Student: The target is bacterial holo-[acyl-carrier-protein] synthase: MNVSQPDSRLVLTGLDIVDLTRFRGALQRHPRLRERLFSSEELAYADGRRDPVVHLAARFAAKEAVGKLLGTGVTSWKDICVESRGGAPSVRLLGRAAQRADTLRLGPVALSLSHTATIAMAGAVALILDSKESWEAV

The starting design is an 82-residue minibinder: MLERARKALKEAMEELRKRVPDLSVEELKRAFASAKIRPIEEDENPPNPLRVVIVFNKGGEKIELEGIERNGEVSFTLSKVN

In silico complex, binder last:
Amino acid sequence: MNVSQPDSRLVLTGLDIVDLTRFRGALQRHPRLRERLFSSEELAYADGRRDPVVHLAARFAAKEAVGKLLGTGVTSWKDICVESRGGAPSVRLLGRAAQRADTLRLGPVALSLSHTATIAMAGAVALILDSKESWEAV
Amino acid sequence: MLERARKALKEAMEELRKRVPDLSVEELKRAFASAKIRPIEEDENPPNPLRVVIVFNKGGEKIELEGIERNGEVSFTLSKVN
């Protein structure tokens, strides 16, 4: 018996990777880049760590990963905010990113961050909570 | 299912780095862009296993890293795509 049933939920993903040497160089060459890319909260978290650049690179990768998950890329860097309280990192969406998530009927975005000596990586996952509606189904 | 999918994706990212450590940053970005997760329909009751797939090129060949998540464990297979 061959039964193929689509899951009522669609899983969206986005992943990104950042070269730490290149990212560090970019921050050094462009002094205002930190404030353009990151919220004050994200900067405060990273600056409290031993190597802030690793943490900023991971957050940059996270913003890119979420932009891919949304299907829009990053429309504004501060519309995708990484929060780090309570253990695992989480994502807060604002502005146009939040509007896009609403259009997609997206559930919470789950985030994983990791790094090596040379790269930072981020993976983002979310579920579409009501993916089978069309106006004709009403 | 969200936490299962998040963990499976994280493990797939790490596994790709372990098994294919010579991919460049650009090659990894392209591989990552291919990542997909889907539940697998089986005859047994839920929760269905999750399938995580990343596809990349190496040595002129198209290769698939497949992870199957069952009961909190992920098993990975690396194979050539025909």

How does it sit on the target?

Tutor: Every structure and binding outcome here is a computed prediction, not a measurement. The binder's first helix lies across the target's strands, with L2, L9 and M13 on a largely hydrophobic surface that includes target L15, A110 and V125. From the second helix, L28, K29 and F32 gather around target I17. Binder A35 makes a backbone hydrogen bond to target T13, and binder I37 rests nearby.

Student: Say we engineer V25A into the binder. Gain, loss, or no real change in binding?

Tutor: No real change is predicted. In the second helix, V25 only grazes target I17, D19 and I119, and alanine still brushes both isoleucines, so there seems little to lose. The starting design remains the current lead.

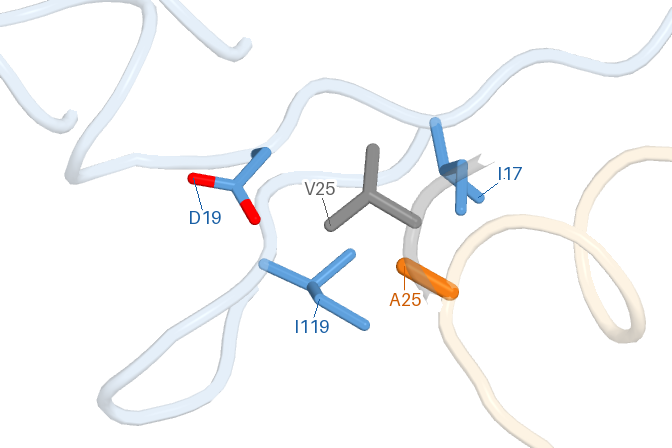
V25A near target I17, D19 and I119, with the old side chain gray, the new one orange and target residues blue. Only one of the repeated predictions is pictured each time, with dashes for its possible hydrogen bonds; the text goes by what most predictions agree on, which may be fewer bonds.

Student: How should the F32L variant rank against the current lead?

Tutor: Below it in predicted binding. The F32 ring spans target L15, D16, I17 and M121, whereas leucine reaches only L15. Binder V25 settles against target I17, apparently without making up the difference.

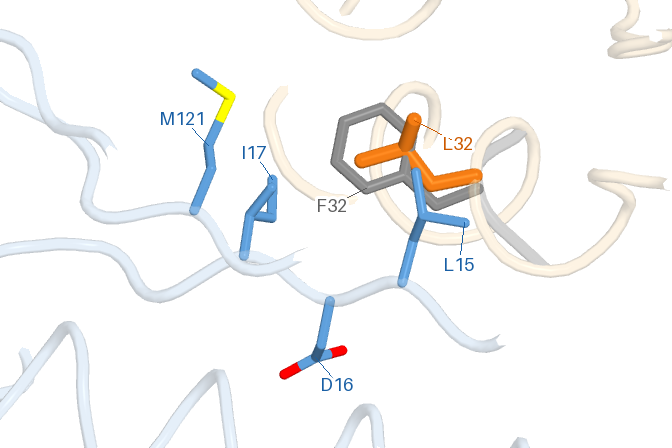
F32L beside target L15, D16, I17 and M121.

Student: Is binding impaired by F32I?

Tutor: Yes, it is predicted to be. Isoleucine keeps target L15, D16 and I17 but misses M121. Both smaller side chains lose that methionine, suggesting that this patch needs the ring's reach as well as its hydrophobicity. F32 stays.

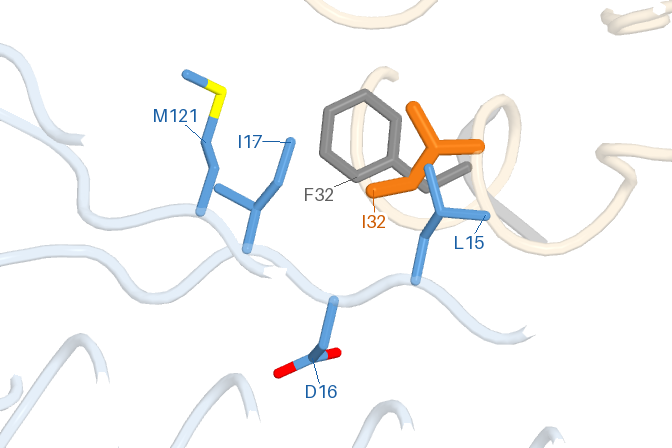
F32I beside target L15, D16, I17 and M121.

Student: Does I63Y improve binding, or is it a liability?

Tutor: It improves predicted binding, and this variant becomes the current lead. Neither residue, on the binder's third strand, makes lasting contact with the target. Binder M13 gains packing against target M121, so the effect may be indirect, but the contacts don't show how.

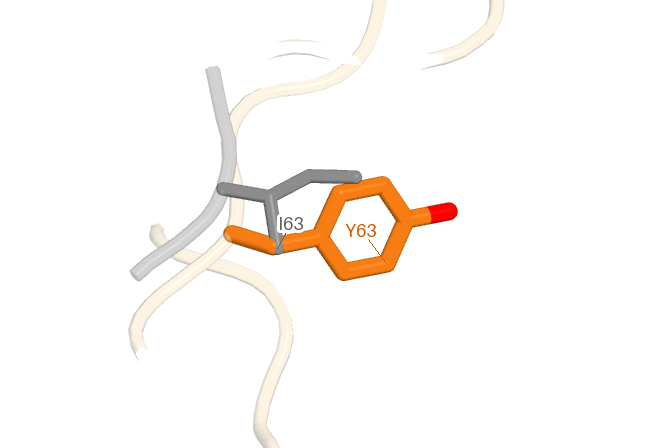
I63Y, with no target residue close enough to draw.

Student: Would L2F hurt how this binder sticks to the target?

Tutor: Yes, it's predicted to hurt badly. At the start of the first helix, L2 nestles among target P108, A110, V125, A126 and L127. Phenylalanine cannot be placed with confidence. The ring may be too bulky, though that is a guess without a reliable structure.

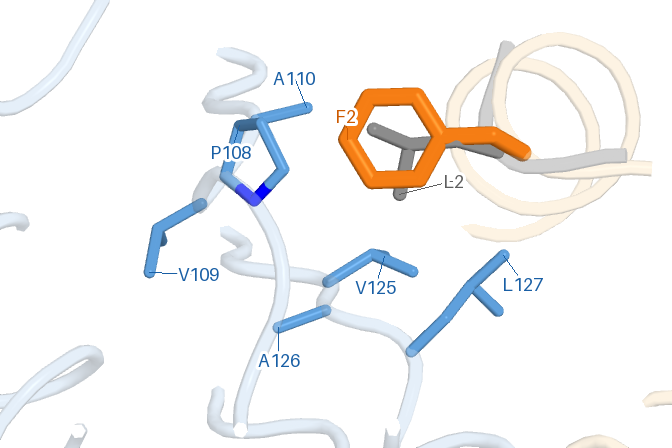
L2F among target P108, A110, V125, A126 and L127.

Student: What is the net effect on binding of A5W?

Tutor: A large net loss is predicted. A5, in the first helix, just skims target V125. Tryptophan presses against target V11 and V125, while binder L9 loses its contact with V125. The added bulk may disturb how the helix seats, so alanine stays.

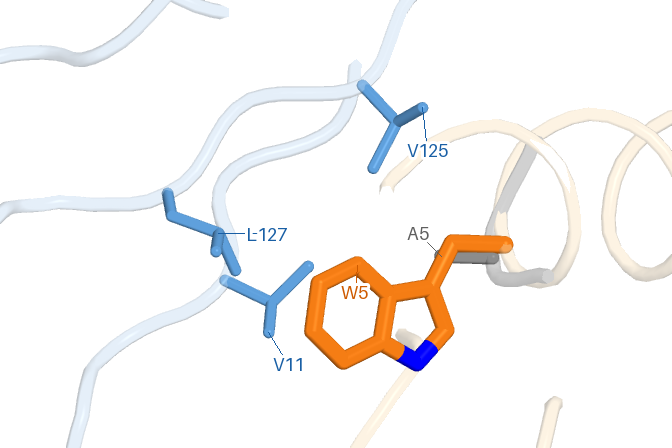
A5W near target V11, V125 and L127.

Student: Say we introduce D43N. Gain, loss, or no real change?

Tutor: A predicted gain, so it joins I63Y in the current lead. The mutation removes a negative charge from a binder loop, but neither residue touches the target consistently. The contacts leave this result unexplained.

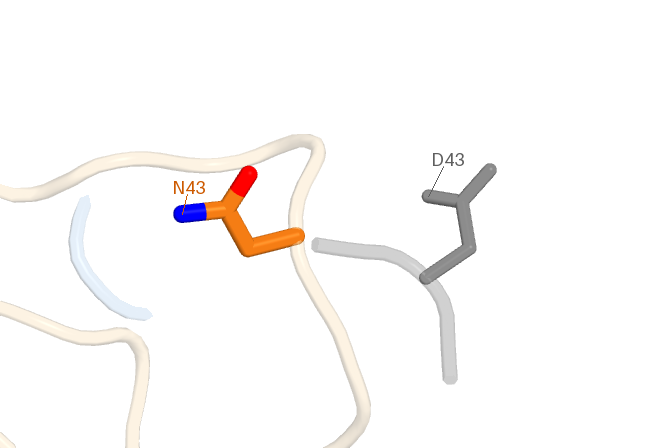
D43N, with the old binder laid onto the new pose and no target residue close enough to draw.

Student: Where should the I37L variant rank against the current lead?

Tutor: Below it, by prediction. On the binder's first strand, I37 lies against target V11 and T13, and leucine keeps only V11. The two side chains are the same size, but isoleucine branches closer to the backbone, which generally suits a strand and may fit better in this design.

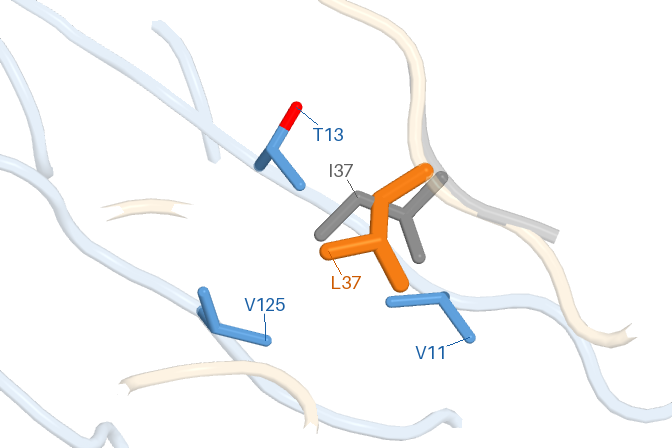
I37L near target V11, T13 and V125.

Student: Is binding impaired by K10Q?

Tutor: Yes, modelled binding is weaker. K10, in the first helix, leans on target S112. Glutamine keeps that contact and adds a hydrogen bond to it, so the contacts don't account for the loss. Perhaps the positive charge matters, and a new hydrogen bond need not repay the cost of shedding water.

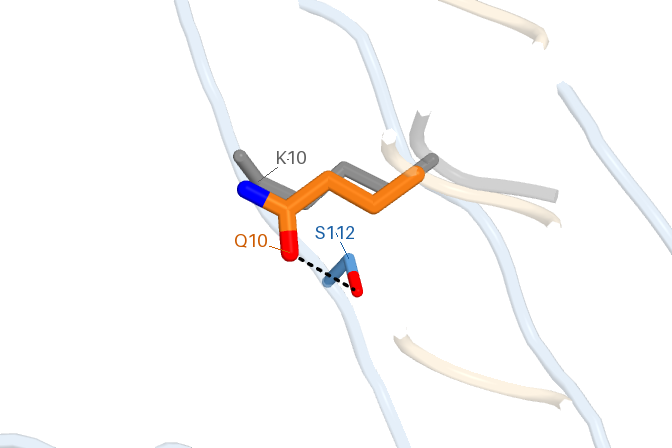
K10Q beside target S112.

Student: Is L2W an improvement or a liability?

Tutor: It's a severe liability for predicted binding. Tryptophan retains target P108 and A110 but gives up leucine's contacts with V125, A126 and L127. Together with L2F, this suggests a site that accommodates a compact aliphatic side chain much better than a ring.

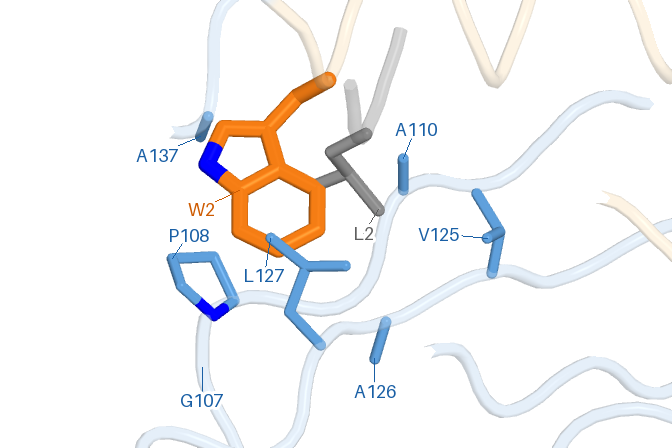
L2W with target P108, A110, V125, A126 and L127.

Student: Would L9H hurt the binder's hold on the target?

Tutor: Yes, it's expected to. Histidine touches the same target residues from the first helix as leucine does: T13, L15, G123 and V125. However, binder M13 loses target A122 and G123, and binder F32 loses target D16. A polar ring probably sits poorly on this mostly nonpolar patch and unsettles the surrounding packing.

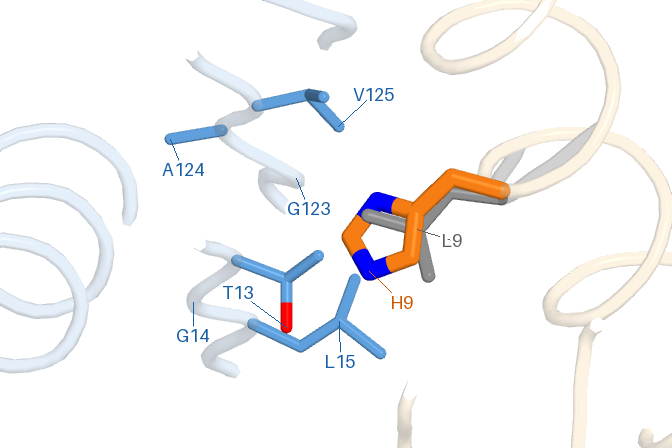
L9H against target T13, L15, G123 and V125.

Student: What is the net effect when the current lead takes on R17Y?

Tutor: A net gain in predicted binding, and the mutation is carried forward. R17, late in the first helix, lies against target I119 and M121. Tyrosine keeps both and adds T116, while binder E14 now packs against target S114 and hydrogen-bonds to it. A broad, uncharged ring plausibly covers this hydrophobic spot better than flexible arginine, and E14 may contribute too.

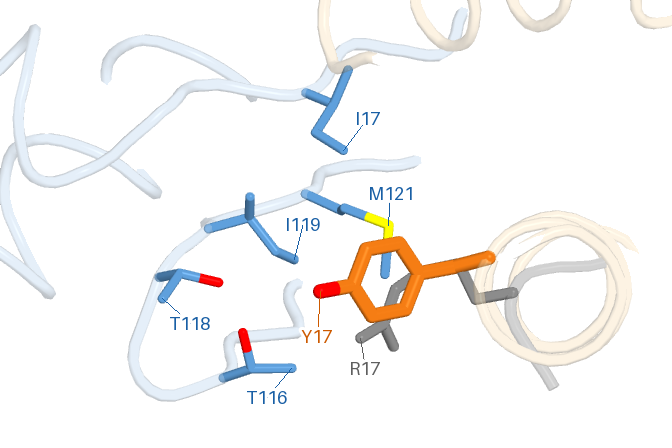
R17Y near target I17, T116, T118, I119 and M121.

Student: Suppose we make M1E. Gain, loss, or no real change?

Tutor: A large predicted loss. The binder's first residue touches target L127 either way, and glutamate adds a salt bridge to target R9. Further along, binder R6 gains target V125, but binder L9 loses it, and binder E14 no longer packs against target S114. A salt bridge at the chain's end may be poor compensation for that rearrangement.

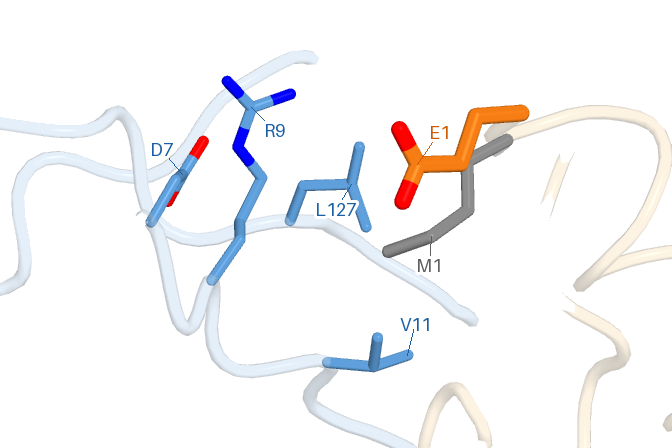
M1E near target D7, R9, V11 and L127.

Student: How should I37L rank now that the current lead includes R17Y?

Tutor: About level in predicted binding, so I37 stays. Leucine again keeps target V11 and loses T13, while target V125 trades binder L9 for binder A5. Losing that T13 contact is thus not always costly, and the effect seems to depend on the rest of the design.

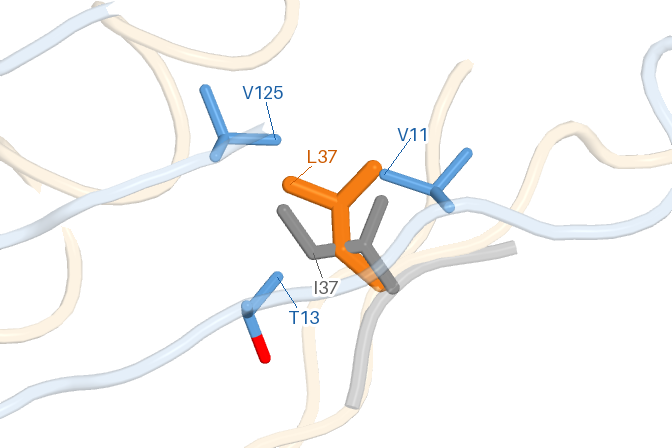
I37L beside target V11, T13 and V125.

Student: Is binding impaired by R6H?

Tutor: Yes, heavily, according to the prediction. R6, in the first helix, rests on target A110 and L111 and hydrogen-bonds to S112. Histidine keeps all of that and adds a hydrogen bond to the L111 backbone, but binder E14 loses both its packing and its hydrogen bond with target S114. The shorter side chain may satisfy its own partners by shifting the helix.

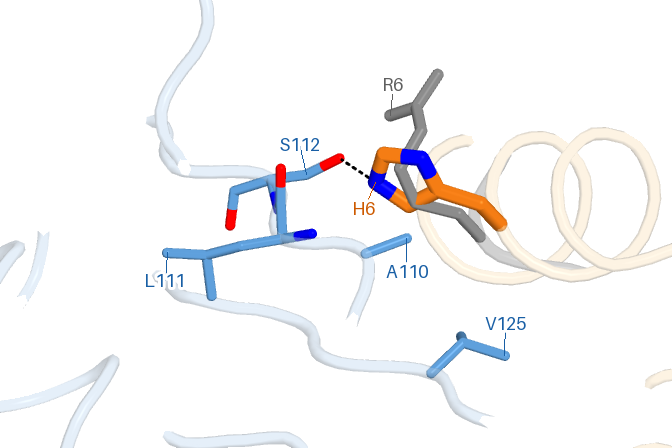
R6H near target A110, L111, S112 and V125.

Student: Does I37T improve binding, or is it a liability?

Tutor: It's predicted to be a major liability. Threonine holds target V11 and loses T13, as leucine does, yet fares much worse. It branches like isoleucine, so branching alone is not enough. Its smaller size and polar hydroxyl likely suit the surface around target V11 poorly.

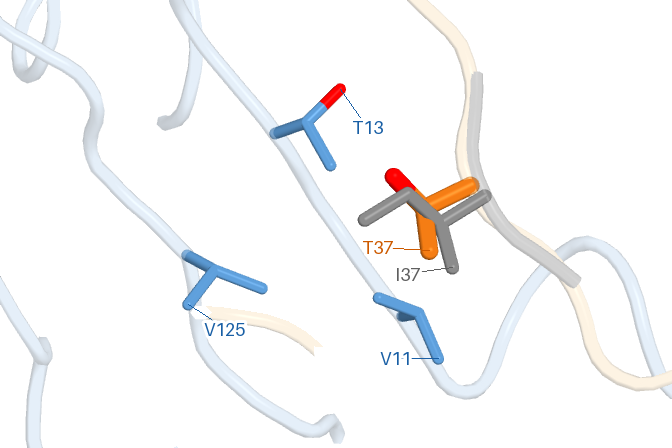
I37T near target V11, T13 and V125.

Student: Which design comes out best overall?

Tutor: The one carrying R17Y, D43N and I63Y. Its predicted binding is far better than the starting design's, and its interface is modelled with confidence.

Its sequence is: MLERARKALKEAMEELYKRVPDLSVEELKRAFASAKIRPIEENENPPNPLRVVIVFNKGGEKYELEGIERNGEVSFTLSKVN

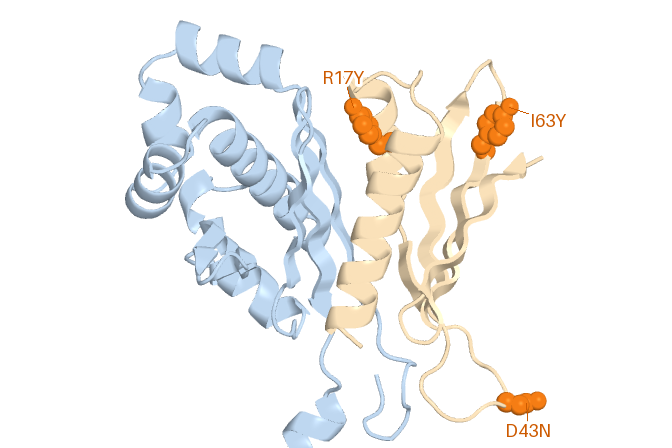
The final complex, with the target pale blue, the binder pale orange and the side chains changed by R17Y, D43N and I63Y as orange spheres.

Student: So what does this target want from a binder?

Tutor: The predictions favor closely fitted hydrophobic side chains across its strands. On the binder, that means leucine at 2 and 9, methionine at 1, a small residue at 5, and isoleucine at 37, where leucine is only sometimes tolerated. M13, L28, K29 and the A35 backbone also carry the interface, though no variant probes them. Rings are favored at F32, spanning target L15 to M121, and at Y17, over target T116, I119 and M121.

Along the polar edge, they favor binder R6 and K10 beside target S112, with binder E14 reaching target S114. Away from the interface, binder N43 and Y63 are preferred for unclear reasons.

They disfavor bulky rings at binder positions 2 and 5, smaller aliphatic residues at 32, and polar replacements at 1, 9 and 37. They also warn against judging a mutation by one new hydrogen bond or salt bridge, since contacts elsewhere can be lost in exchange.